# Designing an antibody Fv against an Enterococcus LXG protein

The target is an LXG domain-containing protein from Enterococcus, possibly just one domain of it. The site is largely helical and rich in acidic side chains.

Target sequence: MLTDDLKKIIELLLKVNRLYENKIFDASEILELKENTEGMYTELSNLKNTINTLNSMESKDAEELVSSFVGLYSDLNMIIDNVTEVKEFLVQGFPNMERIYEEQTGKKLDS

Starting Fv: VH: EVQLLESGGGLVQPGGSLRLSCAASGFKVRFRDMAWVRQAPGKGLEWVSLLSYEGGDTYYADSVKGRFTISRDNSKNTLFLQMNRLRVEDTAVYFCVRVRLGPSKSFALWGRGTLVTVSS VL: DIQMTQSPSTLSASVGDRVTMTCRASQTIIVDLAWYQQKPGKAPKLLIYQAFRLESGIPSRFSGSGSGTEFTLTISSLQPDDVATYYCQQYYSLPTFGLGTKVEIK

The two are predicted to dock like this:
Amino acid sequence: MLTDDLKKIIELLLKVNRLYENKIFDASEILELKENTEGMYTELSNLKNTINTLNSMESKDAEELVSSFVGLYSDLNMIIDNVTEVKEFLVQGFPNMERIYEEQTGKKLDS
Amino acid sequence: EVQLLESGGGLVQPGGSLRLSCAASGFKVRFRDMAWVRQAPGKGLEWVSLLSYEGGDTYYADSVKGRFTISRDNSKNTLFLQMNRLRVEDTAVYFCVRVRLGPSKSFALWGRGTLVTVSS
Amino acid sequence: DIQMTQSPSTLSASVGDRVTMTCRASQTIIVDLAWYQQKPGKAPKLLIYQAFRLESGIPSRFSGSGSGTEFTLTISSLQPDDVATYYCQQYYSLPTFGLGTKVEIK
Repeated sequence: MLTDDLKKIIELLLKVNRLYENKIFDASEILELKENTEGMYTELSNLKNTINTLNSMESKDAEELVSSFVGLYSDLNMIIDNVTEVKEFLVQGFPNMERIYEEQTGKKLDS
Repeated sequence: EVQLLESGGGLVQPGGSLRLSCAASGFKVRFRDMAWVRQAPGKGLEWVSLLSYEGGDTYYADSVKGRFTISRDNSKNTLFLQMNRLRVEDTAVYFCVRVRLGPSKSFALWGRGTLVTVSS
Repeated sequence: DIQMTQSPSTLSASVGDRVTMTCRASQTIIVDLAWYQQKPGKAPKLLIYQAFRLESGIPSRFSGSGSGTEFTLTISSLQPDDVATYYCQQYYSLPTFGLGTKVEIK
């Protein structure tokens, strides 16, 4: 679900970039984002497996507990990595977005 | 193509200074954590310094703290390492590194390295 | 600083052998560990991150395991191209590296 939302966000940002004649984000920024978030499907599958293990836990098993918490830690780190990549991609577009706003409206964009 | 290219290495006397440059292409250094890692001849890897993109915080290994300064010039898309009061033990190949964003802070992108030799 | 201890310092094996090497942290790093391969005159190459996750483009004969303070890199079937020095590195705090394990073919 979260990974699906992130992919949708990327698709929509690229659609908006095309509407603005690719003046918000350049080709190298787009390529880097795609490369850095390529593993999202695998990460979604890993998290689902961790959730299933936790959900099916009915008895005390210290090895299963440790393995599940370590796995969850790693899965969440990967999700945060991908969210961070999308956020910083968006940040890279702000100077151009501000320029477009000023050109179209004649006003400065407030901070 | 995403690349890091170091320059500025060379021979310098103990007590001297040297500035290393790392030119980045294919991404903007402004939006990435960047680091320097060194390797003395025949020795292992040693982390030297890190520049955090958000807030511009700098971090240094104890062995170089107070002598080295990491910085960047966003208009040139270039990372720098200013090295002062150089010692013989600073002799190494110096690698420029891009750090992965977020908690998985591995060093996935490395430059070719530049050799610094500190010798009389 | 978190100290990283690698063993053995040198490892000799035949082509096709299963090879393992270890990395020990002086305190828990959970799974904030990377493994690198370095050939002479080249920059290190990332193999494994988060202790067990294979970097894109790395052959599947490489695998990592462990958590907490003890970690293992395994090459399931040693190839000639795997002759290199292997470093572990923690990123739980300010980065530190192990001293490396040099892998040779008999």

H: and L: mark the binder's heavy and light chains, and unprefixed residues are the target's; numbering is sequential along each chain. Structures and binding outcomes are predictions, with no experiments behind them. Each design is compared with the parent, the best design so far.

## 1. H:F31R

Is the H:F31R design predicted to bind better than the parent? Yes, and it becomes the new parent.

In CDR-H1, arginine rests against V91 and Q92, as phenylalanine did, while H:E54 loses an unfavorable approach to E88. Positive charge plausibly suits this acidic neighborhood.

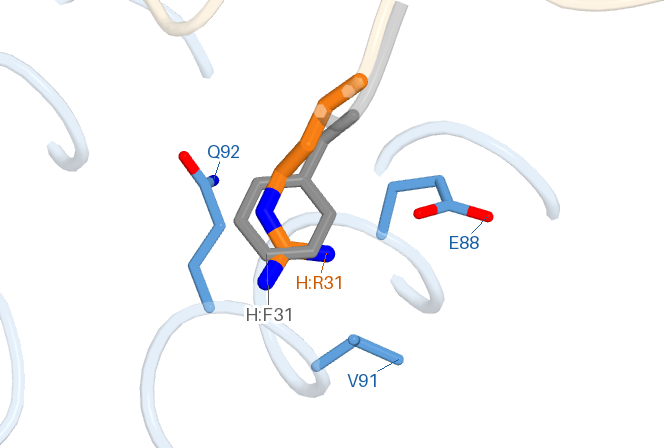
H:F31R beside E88, V91 and Q92, with the old side chain gray, the new one orange and target residues blue. Dashes in these pictures mark polar contacts in a single prediction; a bond that most other predictions lack is treated as absent in the text.

## 2. L:I30F

What is the expected affinity change for L:I30F? A decrease, so the parent stays.

The CDR-L1 isoleucine lies against Y73, whereas phenylalanine only grazes it. The rigid ring may fit less snugly.

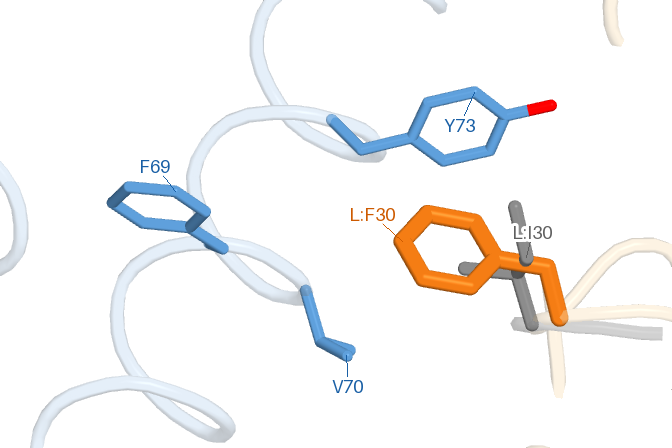
L:I30F with F69, V70 and Y73.

## 3. H:R32Q, H:P103A

True or false: H:R32Q with H:P103A weakens predicted binding. True, and the pair is dropped.

Glutamine gives up the CDR-H1 arginine's salt bridges to E32 and E85. In CDR-H3, alanine keeps proline's contact with N77 and I80 and adds a backbone hydrogen bond to D81. Lost charge pairing may contribute, though this design cannot separate the mutations.

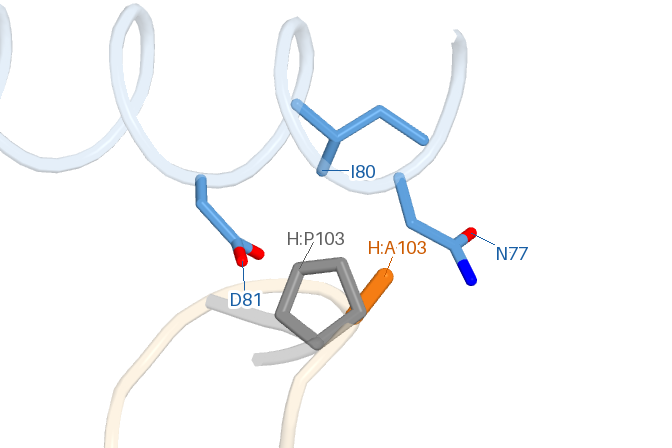
H:P103A with N77, I80 and D81.

## 4. H:F27Q, H:L101P

Do H:F27Q and H:L101P make a better binder in the model? No, a poorer one.

H:F27 only brushed E32, and glutamine makes no lasting contact. In CDR-H3, leucine lay across T84, E85 and E88, but proline hardly reaches the helix. H:Y53 also loses E88, so looser packing here is a possible cause.

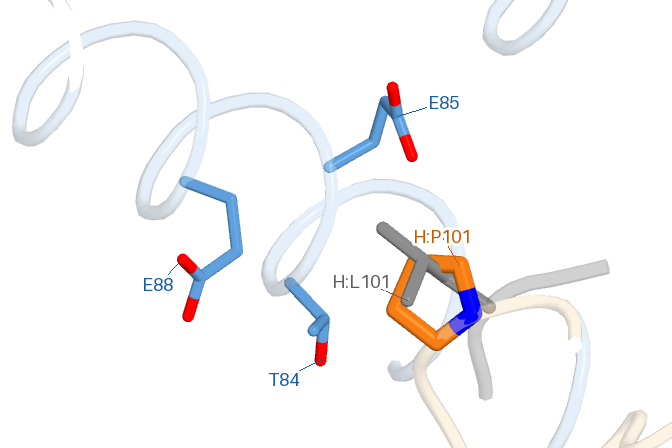
H:L101P with T84, E85 and E88.

## 5. H:G102T, H:S104A, L:I30V, L:F52L

What affinity change is expected from H:G102T, H:S104A, L:I30V and L:F52L? A large decrease.

No reliable complex emerges, so the new contacts are unknown. In the parent, H:G102 skims D81, H:S104 hydrogen-bonds to it, L:I30 meets Y73 and L:F52 meets S74. Alanine lacks serine's hydroxyl, but any of these mutations could be responsible.

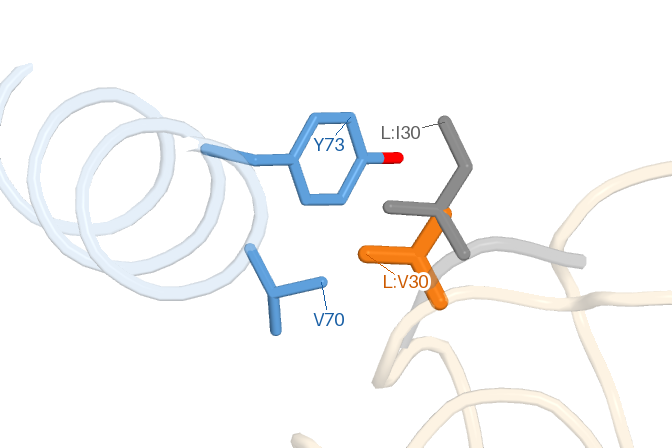
L:I30V with V70 and Y73.

## 6. H:R32Y, H:R100Q, H:L101N, L:R53L

True or false: H:R32Y, H:R100Q, H:L101N and L:R53L together lower the computed affinity. True, and sharply.

The model cannot place this Fv with confidence. The replaced arginines paired with E32 and E85 (H:R32), D81 (H:R100) and D75 (L:R53), and the leucine supplied packing. Stripping so much positive charge probably hurts against an acidic surface.

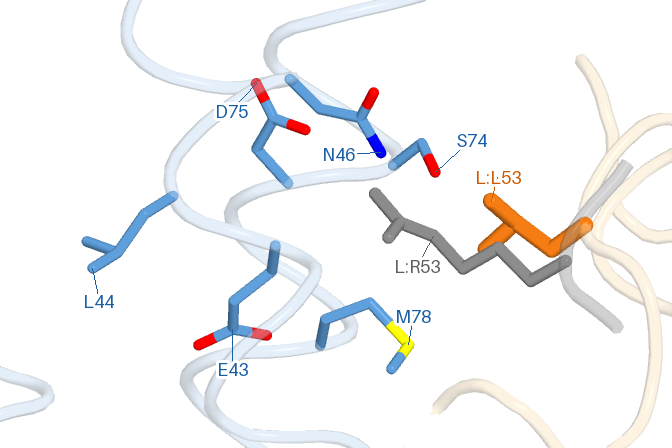
L:R53L with E43, N46, S74, D75 and M78.

## 7. H:R31Y

Is H:R31Y predicted to improve on the parent? No, it is a poorer binder.

Tyrosine keeps arginine's contact with Q92 but loses V91. Phenylalanine, which reached both, also trailed arginine, suggesting that charge matters more here than an aromatic ring.

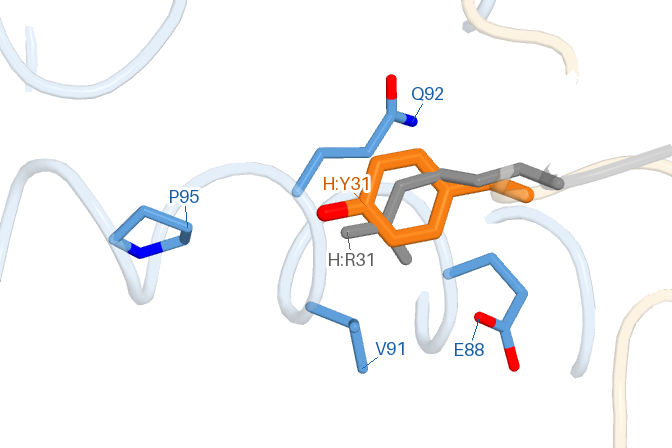
H:R31Y with E88, V91, Q92 and P95.

## 8. H:R98L

How is affinity expected to change with H:R98L? It falls steeply.

This CDR-H3 arginine forms a salt bridge with E32, and with leucine no dependable binding pose is found. The position appears to need a long, polar side chain, perhaps a charged one.

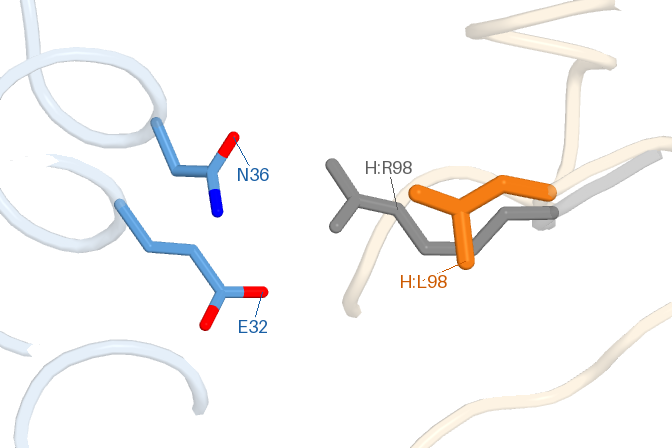
H:R98L laid onto the parent's pose, with E32 and N36.

## 9. H:A108R, L:I30F

True or false: H:A108R with L:I30F makes a weaker predicted binder. False, it is stronger, and both mutations carry forward.

In CDR-H3, alanine had no steady contact, while arginine hydrogen-bonds to the backbone of E35. L:F30 again only grazes Y73. Elsewhere, H:V2, H:R100 and L:S56 gain packing with E35, D81 and E38, respectively. L:I30F alone lost in design 2, which hints at the arginine, but H:A108R is not tested by itself.

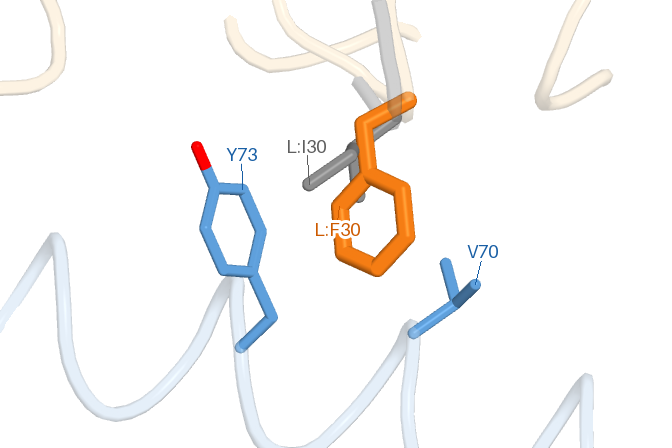
L:I30F with V70 and Y73.

## 10. H:K28H, H:G102Y, H:R108Y, L:F30V

Does the model favor H:K28H, H:G102Y, H:R108Y and L:F30V over the parent? No, it predicts far poorer binding.

Histidine engages E29 more closely than lysine, and valine restores packing with Y73. H:Y102, like glycine, makes only glancing contact, and H:Y108 trades the E35 hydrogen bond for one to N36. Reduced positive charge and H:R100's lost hold on E43 and D81 may outweigh the gains.

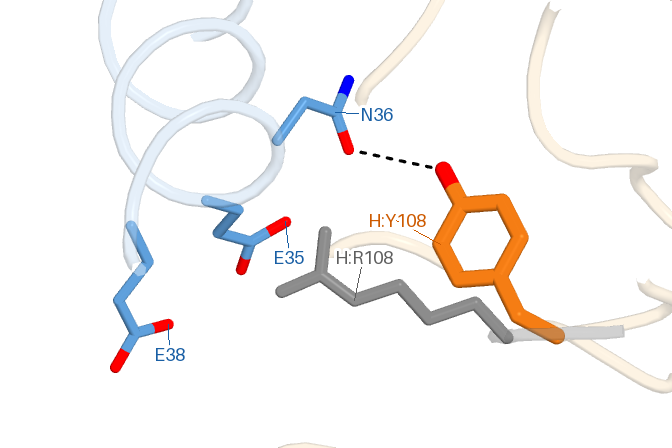
H:R108Y with E35, N36 and E38.

## 11. H:L101R, H:P103T

What is the expected effect of H:L101R and H:P103T on affinity? A decrease.

Arginine keeps leucine's packing and adds salt bridges to E32 and E85. Threonine gains hydrogen bonds to D81 but loses I80. Meanwhile, H:R98 loses E32, and H:R31 and H:Y53 lose packing, so the new arginine may be competing for partners already taken.

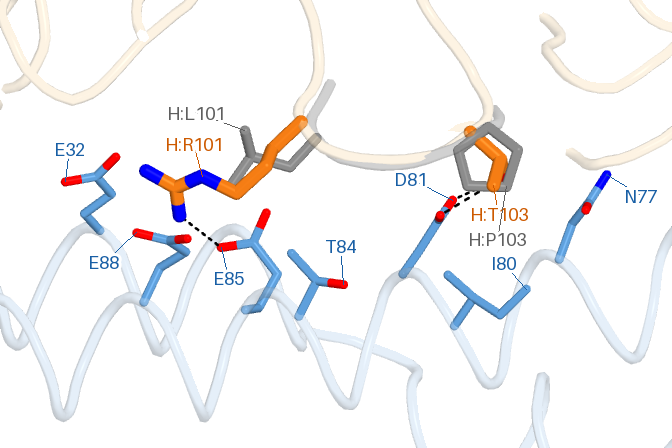
H:L101R and H:P103T with E32, N77, I80, D81, T84, E85 and E88.

## 12. H:Y53S

True or false: H:Y53S weakens modelled binding. True, so tyrosine stays.

This CDR-H2 tyrosine lies against E88 and hydrogen-bonds to it. Serine also has a hydroxyl but seems too short to reach. H:V2, H:F27 and H:R31 lose contacts as well.

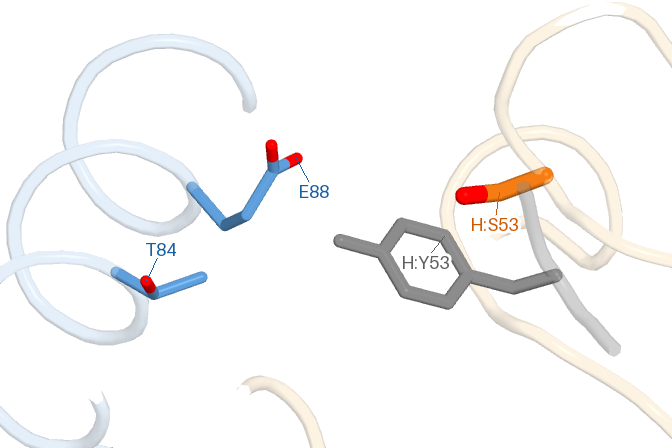
H:Y53S with T84 and E88.

## 13. H:G26K, H:P103T, H:S106H, L:V31T

Is the design with H:G26K, H:P103T, H:S106H and L:V31T a better predicted binder? Yes, and it becomes the parent.

H:T103 keeps proline's packing with N77 and I80 and hydrogen-bonds to D81, offering a hydroxyl and backbone NH that proline lacks. H:K26, like glycine, only skims S28 and E32 but adds positive charge. H:H106, like serine, makes no stable contact, and L:T31 touches V70 and Y73 more lightly than valine. No mutation earns sole credit, especially as H:P103T also appeared in the weaker design 11.

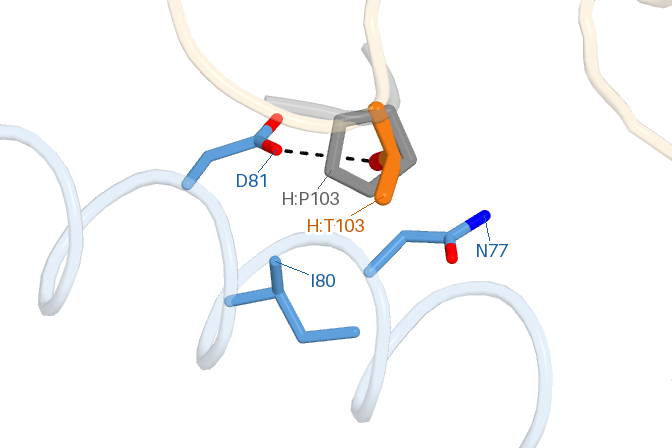
H:P103T with N77, I80 and D81.

## 14. H:R32Q, H:S104T

What affinity change is predicted for H:R32Q with H:S104T? A large decrease.

Glutamine replaces the salt bridges to E32 and E85 with a hydrogen bond to E32. Threonine retains serine's bonding to D81 and adds packing with N77, M78 and D81. Those extra contacts apparently do not offset the lost charge, and they may themselves reflect crowding.

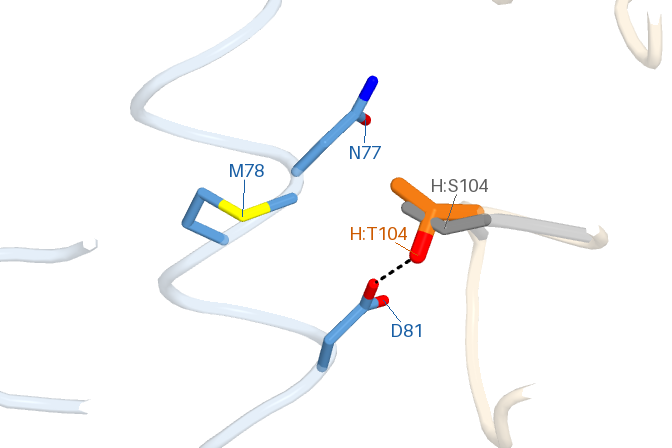
H:S104T with N77, M78 and D81.

## 15. H:F27W, H:L101E, H:S104H, L:R53K

True or false: H:F27W, H:L101E, H:S104H and L:R53K reduce predicted affinity. True, by a wide margin.

No trustworthy pose results. In the parent, H:F27 meets E32, H:S104 bonds to D81, and L:R53 engages E43, S74, D75 and M78. Glutamate at H:101 would face E85 and E88, so repulsion is plausible, though added bulk or lysine's more limited hydrogen bonding could also matter.

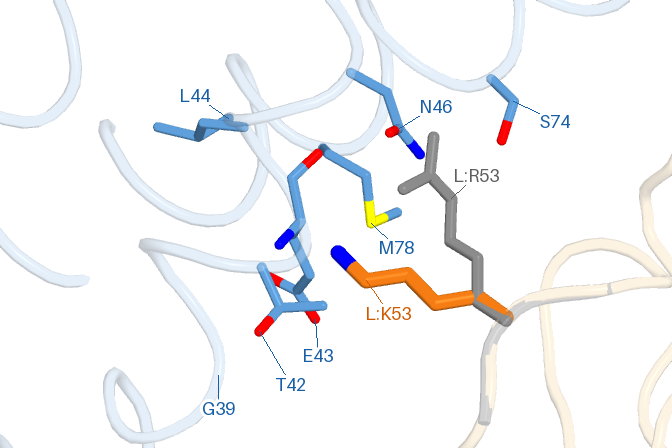
L:R53K laid onto the parent's pose, with E43, N46, S74 and M78.

## 16. H:R32Q

Is H:R32Q alone predicted to bind better than the parent? No, it binds more weakly.

Glutamine scarcely contacts E32, and arginine's salt bridges to E32 and E85 vanish. New CDR-H3 hydrogen bonds to N77 and D81 do not compensate. This isolates the arginine's value and suggests that H:S104T deepened the loss in design 14.

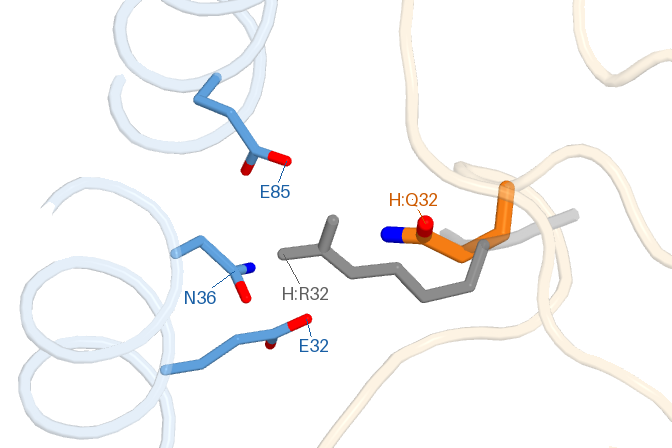
H:R32Q with E32, N36 and E85.

## The best design

Design 13 is the best overall, carrying H:G26K, H:F31R, H:P103T, H:S106H, H:A108R, L:I30F and L:V31T. It is predicted to bind far better than the start, with a moderately confident interface.

Final Fv: VH: EVQLLESGGGLVQPGGSLRLSCAASKFKVRRRDMAWVRQAPGKGLEWVSLLSYEGGDTYYADSVKGRFTISRDNSKNTLFLQMNRLRVEDTAVYFCVRVRLGTSKHFRLWGRGTLVTVSS VL: DIQMTQSPSTLSASVGDRVTMTCRASQTIFTDLAWYQQKPGKAPKLLIYQAFRLESGIPSRFSGSGSGTEFTLTISSLQPDDVATYYCQQYYSLPTFGLGTKVEIK

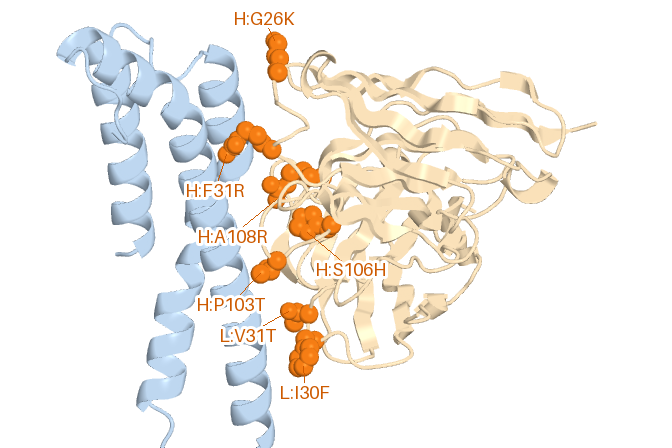
The final complex, with the target pale blue, the binder pale orange and side chains that differ from the start as orange spheres.

## What this target wants

The predictions favor well-placed positive charge. Single mutations support arginine at H:31, H:32 and H:98, which in the final model engage E88, E32 and E85, and N36, respectively. H:R100, paired with E43 and D81, and L:R53, paired with D75, fit the pattern but are changed only in combinations.

The models also favor tyrosine at H:53 against E88 and, less certainly, leucine at H:101 across T84, E85 and E88. Small hydroxyl side chains at H:103 and H:104 bond to D81, while the light chain covers V70, Y73, S74 and M78.

The predictions argue against neutralizing the interface arginines or shortening H:Y53. More tentatively, avoid enlarging H:G102 or H:S104, or putting either charge at H:101, where even added salt bridges came with weaker computed binding.